# Designing an antibody Fv against an Amphi-Trp domain protein

The target is an Amphi-Trp domain-containing protein from Planococcaceae: MSKKRTKPAKKVLVDYEEKMSLPFAASYLQQIATKFKEDQRFTLTVGDESFDIVPSSQVELEIKLEQRGSKYKFEIELEWDEAKADQTLSIE

The starting Fv, its heavy (H:) and light (L:) chains each numbered sequentially, is: VH: QVQLRESGPGLVKPSQTLSLTCTVSGDSVTRSNTAWNWIRQRPGRGLEWIGYILPLGLTSYNPSLRSRIAISLETAKNQLSLRLSSVSAADTAIYYCARLHYSDDSGIGSGALDFWGQGTLVTVSS VL: DIQMTQSPSSLSASVGDRVTITCRASHNVSNKLNWYQQKPGKAPKLLIYAASNLQSGVPSRFSGSGSRTDFTLTISSLQPEDFAAYYCQQSKNNTLTFGQGTRLEIK

Predicted structure:
């Protein structure tokens, strides 16, 4: 990816991939949405490690549907830049 | 064969924290398509859902109890736990753990509580 | 929050009777409705999942029907071992809610 040549190396903190039923996958999405609305954060536990997900108050949402032959990929991404949070949240 | 077994103190004093453990055999608490639940039944009353935990540690709690509940997994021991803080006599109940399973079958579009523990009585008394 | 209301709260019936228990949801739960049986001193047991699907090992005299907000559990020919409490439970959203229960007594 061309962007990586001008930026710090990518660090993958959590990488979870499992086959599951659609209703079970929906339970994750529903919980994540609820946690963001109520607490603005949540914690994942993978094995014995815990990872805090703490977005900025402003996020970029991307929704993308791709098709390759008979295969489909539906992506939902939230992005935020921790370094820019103070620029948008400063109140004086 | 999937089996669940609740354990913990049978007697807890008012204002203390109720702590229970559910030990799972014949399944993994981190297996996909499952969520692990606590349910209680107060004397002479119906079933009351307390909460569940997903394999990645995300929780859902009964809104009426949410401020007092903490559910966690201990994956190394294949266990889930319940902590209920600031208990009173109203928290005296039989406590069950149960597996919520989401089938891949085309006939199931929701989870169902297909395996239950035997239950453990917790009495809150001074 | 989705409330589940069962009717009746209790009933008595004779062996061989057809028994109907109803469950109403305050909101549309699609087919995300399960039924459980609890015999005295025992843990609950899953009977019906996703409104109408019979759990393995459950006698065929039990059936479930309904969708959206109105659901029914039917026992086609009541047996003495069917003396129990019965609960409906919704799984539509990220919280689970039980009905208040129906106590079935055998005459």
């Amino acid at each position: 990816m061309s962007k990586k040549r001008t930026k710090p190396a990518k660090k993958v903190l959590v990488d979870y991939e499992e086959k599951m039923s659609l209703p079970f996958a929906a339970s994750y999405l529903q919980q994540i949405a609820t946690k963001f609305k109520e607490d603005q954060r949540f914690t994942l536990t993978v094995g014995d490690e815990s990872f805090d997900i703490v977005p900025s108050s402003q996020v970029e949402l991307e929704i993308k549907l791709e098709q390759r032959g008979s295969k489909y990929k539906f992506e939902i991404e939230l992005e935020w830049d921790e370094a820019k949070a103070d620029q948008t949240l400063s109140i004086e | 064969q999937v089996q669940l077994r609740e354990s913990g103190p049978g007697l807890v004093k008012p204002s203390q924290t109720l702590s229970l453990t559910c030990t799972v055999s014949g399944d993994s608490v981190t297996r996909s398509n499952t969520a692990w639940n606590w349910i209680r039944q107060r004397p002479g009353r119906g079933l009351e859902w307390i909460g569940y935990i997903l394999p990645l540690g995300l929780t859902s709690y009964n809104p009426s109890l949410r401020s007092r509940i903490a559910i966690s997994l201990e994956t190394a021991k294949n266990q889930l736990s319940l902590r209920l803080s600031s208990v009173s006599a109203a928290d005296t109940a039989i406590y069950y753990c149960a597996r919520l399973h989401y089938s891949d079958d085309s006939g199931i579009g929701s989870g169902a509580l297909d395996f239950w523990g035997q239950g453990t009585l917790v009495t809150v008394s001074s | 929050d989705i409330q589940m209301t069962q009717s009746p709260s209790s009933l008595s019936a004779s062996v061989g009777d057809r028994v109907t228990i109803t469950c109403r949801a305050s909101h549309n739960v699609s087919n995300k409705l399960n039924w459980y049986q609890q015999k005295p001193g025992k843990a609950p047991k899953l009977l019906i999942y996703a409104a109408s699907n019979l759990q393995s090992g459950v006698p065929s005299r039990f059936s479930g029907s309904g969708s959206r907000t109105d659901f029914t559990l039917t026992i086609s020919s009541l047996q003495p071992e069917d003396f129990a409490a019965y609960y409906c439970q919704q799984s539509k959203n990220n919280t689970l809610t039980f009905g208040q229960g129906t106590r079935l007594e055998i005459k």

All structures and binding outcomes here are computed, and none is measured.

1. H:Gly109 grazes target Pro23, and L:Asn93 grazes target Gln30. Is binding impaired by H:G109N with L:N93D? Prediction: no, it is about preserved. H:Asn109 still only grazes Pro23, L:Asp93 has no steady contact, and H:Leu54 gains packing on target Ser27. So little changes that a level result is unsurprising. The starting design remains the baseline.

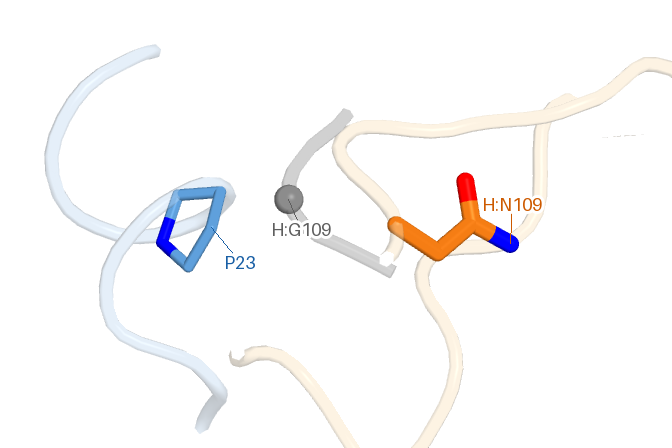
H:G109N beside target Pro23, with the old side chain gray, the new one orange and the target blue. The close-ups each come from a single predicted structure, whose polar contacts are dashed; some don't hold up in repeat predictions, and the text doesn't count them.

2. In CDR-H2, H:Tyr52 hydrogen-bonds to target Gln31, and H:Leu54 packs against Phe24 and Tyr28 on the same helix. Assume H:Y52R and H:L54P are introduced. Is binding predicted to drop? Prediction: yes, steeply, and no reliable complex emerges. Proline may distort the loop, or arginine may fit poorly beside Gln31. Both are discarded.

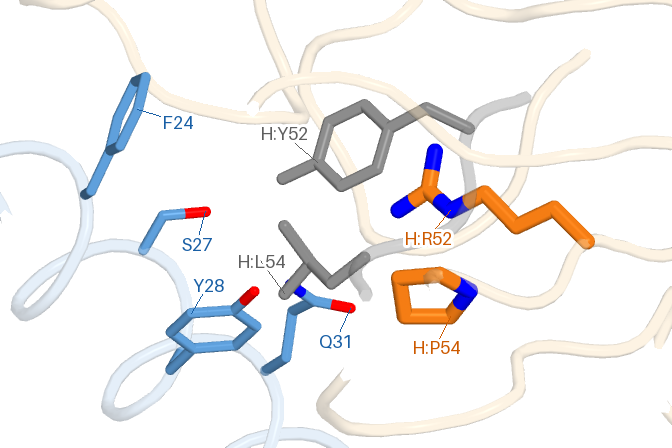
H:L54P and H:Y52R with target Phe24, Ser27, Tyr28 and Gln31.

3. H:Asn33 packs on target Met20 and Phe24 and hydrogen-bonds to Ser21, backbone included. H:Gly57 brushes target Thr43 and Thr45, while H:Ser60 hydrogen-bonds to Gln31. Does binding rise after H:N33Y, H:G57Y and H:S60R? Prediction: no, it falls sharply, with no dependable placement. Three small residues become bulky, so crowding is plausible. The baseline stands.

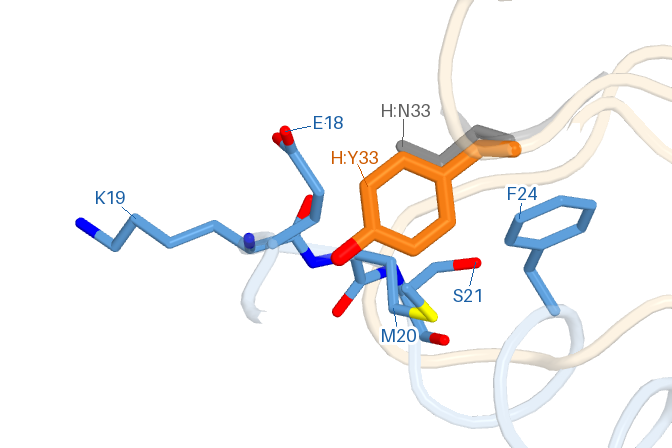
H:N33Y, overlaid on the baseline's pose, near target Met20, Ser21 and Phe24.

4. H:Thr34 skims target Phe24, and H:Leu58 nestles among target Tyr28, Gln31, Ile32, Phe42 and Leu44. Should H:T34R and H:L58I go into affinity maturation? Prediction: optional, since binding seems unaffected. H:Arg34 also skims Phe24, and H:Ile58 keeps all those partners except Gln31. Elsewhere, some contacts appear while H:Asn33 loses others. The greasy pocket apparently accepts a similar-sized aliphatic residue. Neither change is kept.

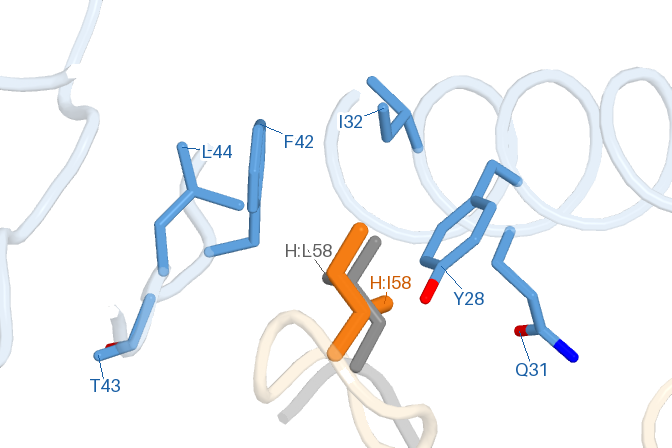
H:L58I among target Tyr28, Gln31, Ile32, Phe42 and Leu44.

5. H:Leu56 packs on target Tyr16 and Tyr28, and its backbone hydrogen-bonds to Tyr28 and to the backbone of strand residue Thr45. H:Leu58 fills the neighboring pocket. Is binding impaired by H:L56M with H:L58Y? Prediction: yes, severely, leaving no credible bound structure. Tyrosine may overfill the pocket, though methionine could share the blame. The baseline stays.

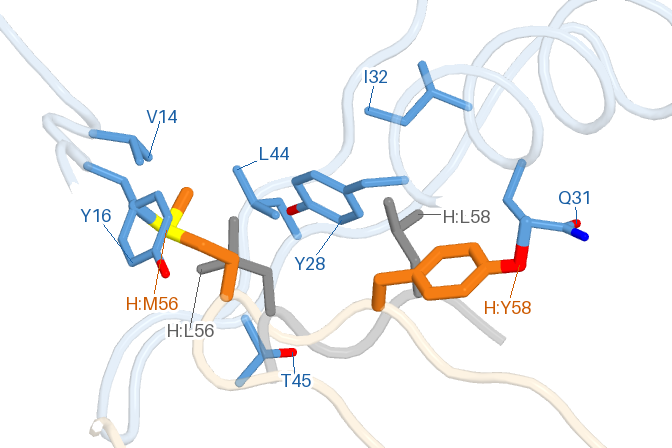
H:L56M and H:L58Y near target Tyr16, Tyr28, Ile32 and Leu44.

6. H:Thr34 lightly touches target Phe24, H:Pro55 rests against it, and H:Leu56 pairs with target Thr45. Suppose we make H:T34I, H:P55G and H:L56I. Is binding expected to drop? Prediction: yes, greatly, and the placement becomes uncertain. Glycine removes hydrophobic surface and may loosen the loop, while isoleucine's branching near the backbone may disturb the pairing. All three are dropped.

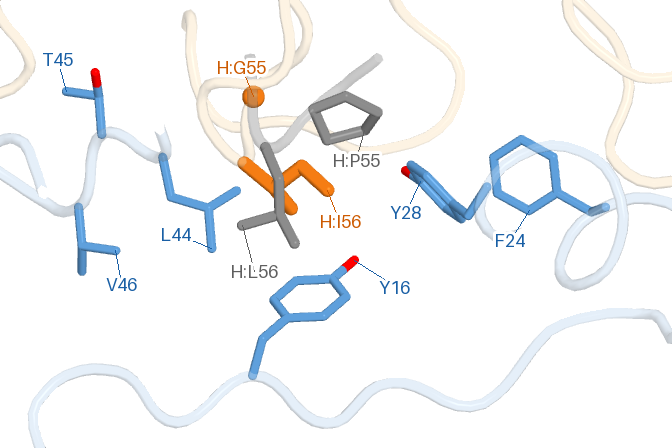
H:L56I and H:P55G near target Tyr16, Phe24, Tyr28 and Thr45.

7. H:Ser32, in CDR-H1, only brushes target Tyr16, Glu18, Lys19 and Phe24. H:Gly111 and L:Lys32 make no steady contact. Does binding rise after H:S32N, H:G111A and L:K32Y? Prediction: yes, it rises. H:Asn32 hydrogen-bonds to Tyr16, Glu18 and the Lys19 backbone, and packs on Glu18 and Phe24. H:Ala111 stays clear, L:Tyr32 grazes target Pro23, and CDR-H3 adds packing on Pro23 and Ser27. The amide's longer reach probably helps, though it is not tested alone. All three enter the baseline.

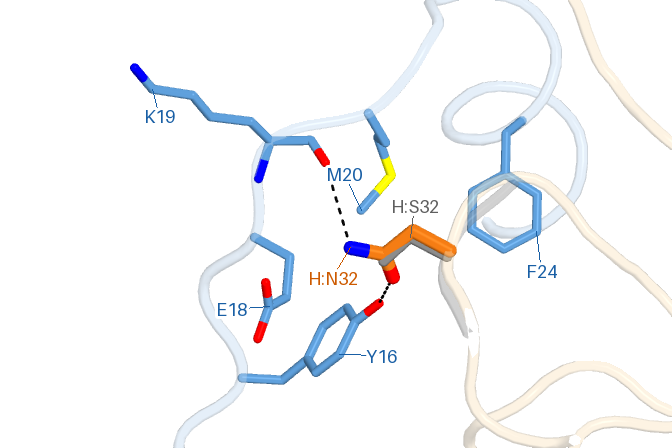
H:S32N with target Tyr16, Glu18, Lys19 and Phe24.

8. H:Leu56 lies against target Tyr16 and Tyr28, and H:Tyr102 in CDR-H3 covers target Pro23, Phe24 and Ser27. Should H:L56E and H:Y102L go into affinity maturation? Prediction: no, they seem to undermine binding badly, and no trustworthy complex results. Burying a carboxylate among aromatic rings is probably costly, as may be losing tyrosine's broad face.

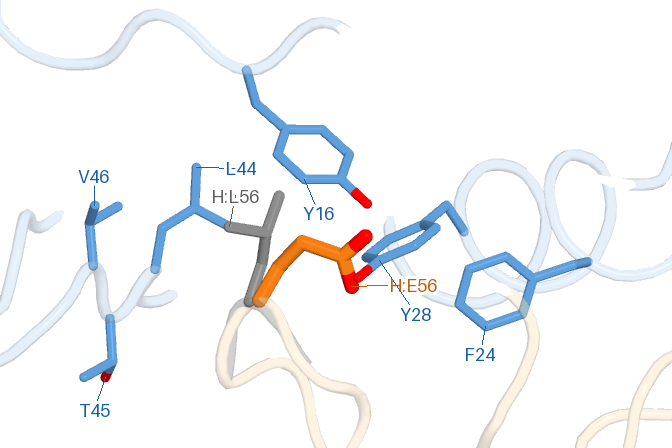
H:L56E, overlaid on the baseline's pose, near target Tyr16, Tyr28 and Leu44.

9. H:Asn32 hydrogen-bonds to target Tyr16, Glu18 and Lys19, while H:Pro55 packs on Phe24. Is binding impaired by H:N32D with H:P55L? Prediction: yes, heavily, with no convincing bound arrangement. Aspartate cannot donate hydrogen bonds as the amide does and may repel Glu18, which could mask whatever leucine contributes. The baseline is unchanged.

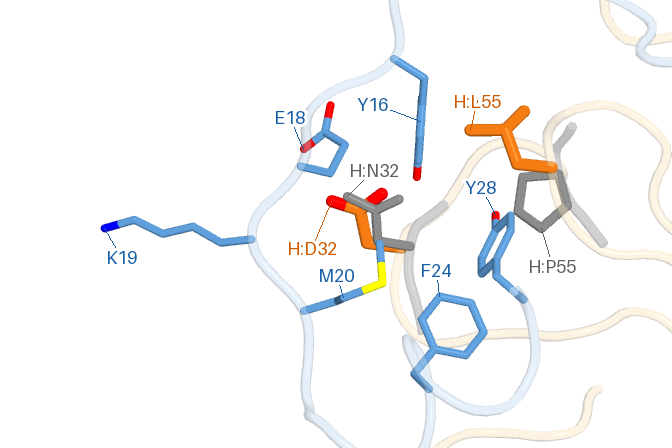
H:N32D and H:P55L near target Tyr16, Glu18, Phe24 and Tyr28.

10. H:Asn32 and H:Asn33 hydrogen-bond along the target loop from Tyr16 to Ser21, and H:Leu58 occupies its pocket. Assume H:N32L, H:N33L and H:L58S are introduced. Is binding predicted to drop? Prediction: yes, drastically, and the Fv finds no reliable position. The chemistry looks inverted, with greasy side chains facing polar partners and a small polar one in the hydrophobic pocket. None is kept.

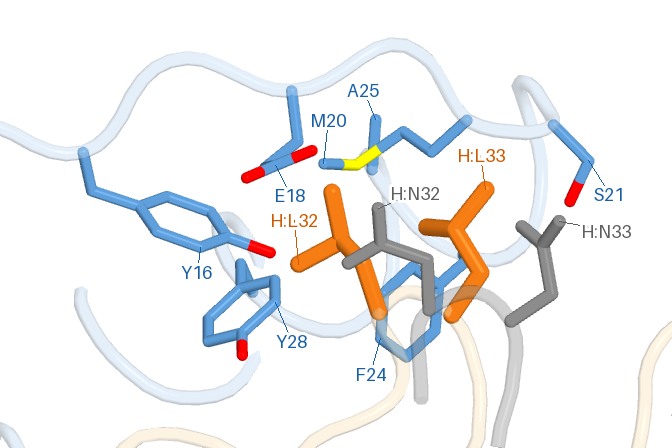
H:N32L and H:N33L, overlaid on the baseline's pose, near target Glu18, Met20 and Ser21.

11. H:Leu54 now packs on target Ser27 and Tyr28, H:Pro55 on Phe24, and H:Gly109 grazes Pro23. Does binding rise after H:L54M, H:P55L and H:G109N? Prediction: yes, it improves. H:Met54 packs on Phe24 and Tyr28, and H:Asn109 on Pro23. H:Leu55 spans target Tyr16, Phe24 and Tyr28, and its backbone takes over the Tyr28 hydrogen bond from H:Leu56. Fuller coverage of these rings is a likely reason, although credit cannot be divided. Leucine's acceptance here also casts suspicion on the aspartate in trial 9. All three join the baseline.

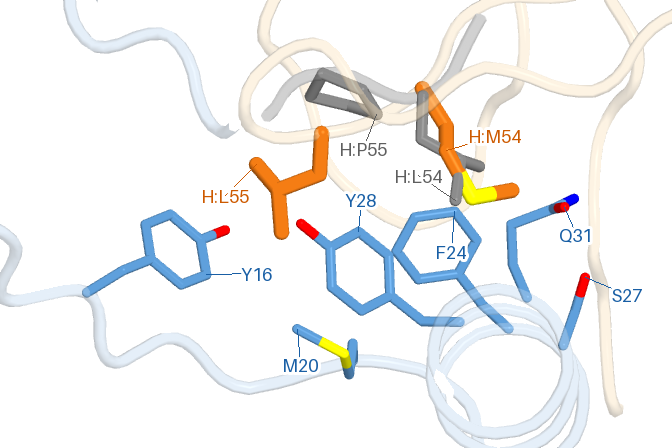
H:P55L and H:L54M with target Tyr16, Phe24, Ser27 and Tyr28.

12. H:Leu55 covers those three rings, and L:Tyr32 skims target Pro23. Should H:L55K and L:Y32M go into affinity maturation? Prediction: no, binding appears much weaker. H:Lys55 keeps Tyr16 and forms a salt bridge with target Glu18, but loses Phe24 and Tyr28. L:Met32 makes no steady contact. An exposed ion pair probably cannot repay the lost packing.

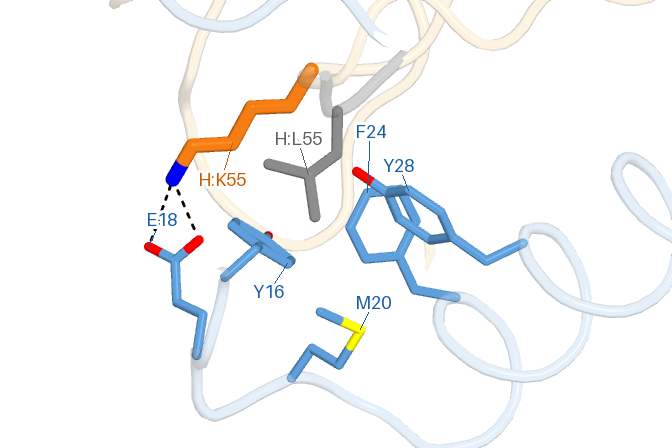
H:L55K with target Tyr16, Glu18, Phe24 and Tyr28.

13. H:Asn33 hydrogen-bonds to target Ser21 and H:Ser60 to Gln31. H:Leu56 packs on target Tyr16 and Leu44 while pairing with Thr45. Is binding impaired by H:N33R, H:L56N and H:S60T? Prediction: yes, profoundly, and no firm complex is modelled. Arginine may be too long for the Ser21 bonds, and asparagine too polar for leucine's place. The baseline holds.

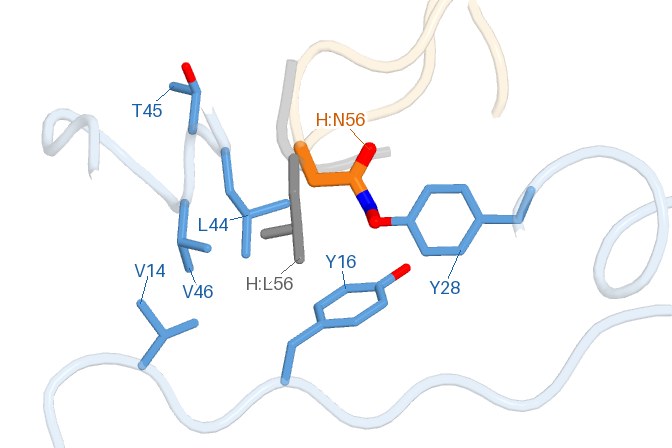
H:L56N near target Tyr16, Leu44 and Thr45.

14. H:Asn32 now bonds to the backbone of target Lys19 and packs on Met20 and Phe24, while H:Leu55 covers the aromatic cluster. Suppose both revert, through H:N32S and H:L55P. Is binding expected to drop? Prediction: yes, it drops. H:Ser32 keeps only the hydrogen bond, and H:Pro55 reaches only Phe24. H:Leu56 regains Tyr28, but that apparently does not make up for the lost packing. Neither reversion is kept.

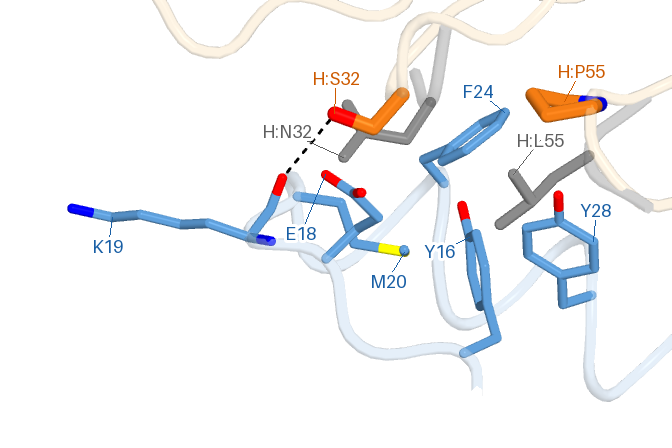
H:N32S and H:L55P near target Tyr16, Lys19, Phe24 and Tyr28.

15. H:Asn32 has those same partners, and H:Met54 lies on target Phe24 and Tyr28. Does binding rise after H:N32S and H:M54L? Prediction: no, it falls. H:Leu54 keeps both rings, and H:Ser32 bonds to target Glu18 and Lys19 and packs on Glu18 and Met20, though not Phe24. The contacts explain little, but serine features in both this decline and the previous one, which hints that asparagine matters. The baseline stays.

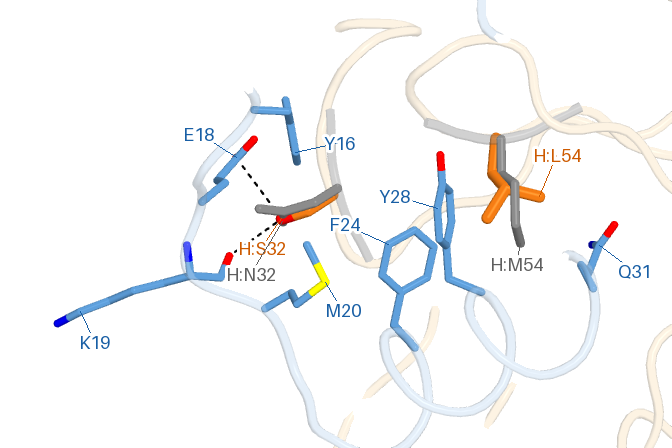
H:N32S and H:M54L near target Glu18, Lys19, Phe24 and Tyr28.

16. H:Leu55 sits against target Tyr16, Phe24 and Tyr28, with L:Tyr32 at the edge of Pro23. Should H:L55R and L:Y32L go into affinity maturation? Prediction: no, they seem to weaken binding greatly, leaving the placement unresolved. As with lysine, charge probably suits the aromatic cluster poorly, although both trials also remove L:Tyr32.

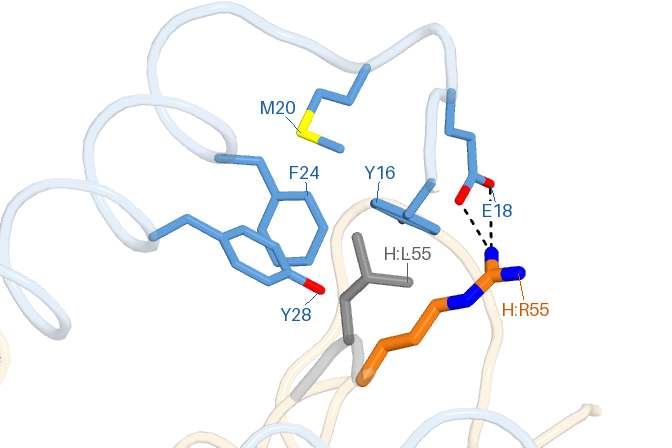
H:L55R near target Tyr16, Glu18, Phe24 and Tyr28.

17. In CDR-L3, L:Lys92 grazes target Gln30, and L:Thr95 has no steady contact. Is binding impaired by L:K92F with L:T95P? Prediction: not at all, it is enhanced. Neither new residue adds a contact. However, L:Asn93 gains a hydrogen bond to Gln30 and H:Asp104 packs on target Ser21, while L:Asn94 loses packing on Gln31. The benefit may be indirect, perhaps through a stiffer loop. Both changes are kept.

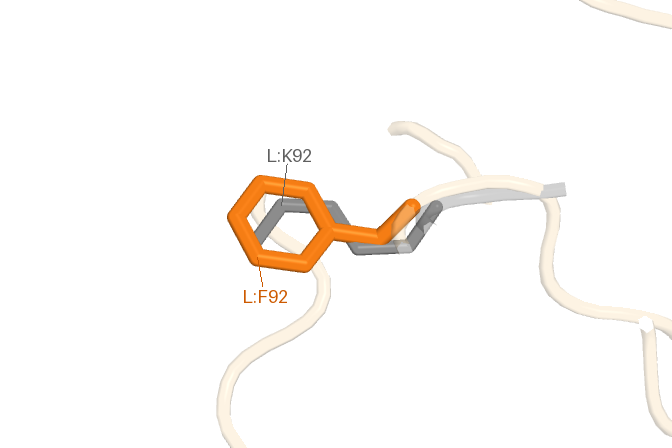
L:K92F, with no target residue close enough to be drawn.

The best design combines the changes from trials 7, 11 and 17. It is predicted to bind far better than the start, with moderate confidence in the modelled interface: VH: QVQLRESGPGLVKPSQTLSLTCTVSGDSVTRNNTAWNWIRQRPGRGLEWIGYIMLLGLTSYNPSLRSRIAISLETAKNQLSLRLSSVSAADTAIYYCARLHYSDDSGINSAALDFWGQGTLVTVSS VL: DIQMTQSPSSLSASVGDRVTITCRASHNVSNYLNWYQQKPGKAPKLLIYAASNLQSGVPSRFSGSGSRTDFTLTISSLQPEDFAAYYCQQSFNNPLTFGQGTRLEIK

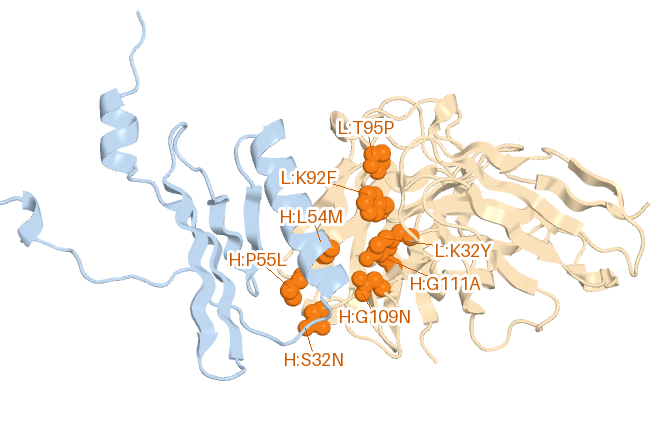
The final complex, target pale blue and binder pale orange, with changed side chains as orange spheres.

What does this target want from a binder? The predictions favor a hydrophobic CDR-H2. H:Met54 and H:Leu55 together cover target Tyr16, Phe24 and Tyr28, H:Leu56 pairs with the strand at Thr45, and leucine or isoleucine at H:58 fills the pocket by Tyr28 and Phe42.

Around that core, they favor neutral amides at H:32 and H:33 for the target's Lys19–Ser21 loop, and H:Tyr102 over target Pro23, Phe24 and Ser27. Polar contacts complete the rim: H:Ser60, L:Asn93 and L:Asn94 serve target Gln30 and Gln31, H:Thr59 bonds to Lys35, and H:Arg66 pairs with Glu38 and Asp39.

They disfavor charge at H:55 or H:56, acid at H:32, bulk at H:33, and tyrosine or serine at H:58. Every variant that replaces H:Leu56 also fares far worse. Because changes always come in groups, each of these preferences remains an inference.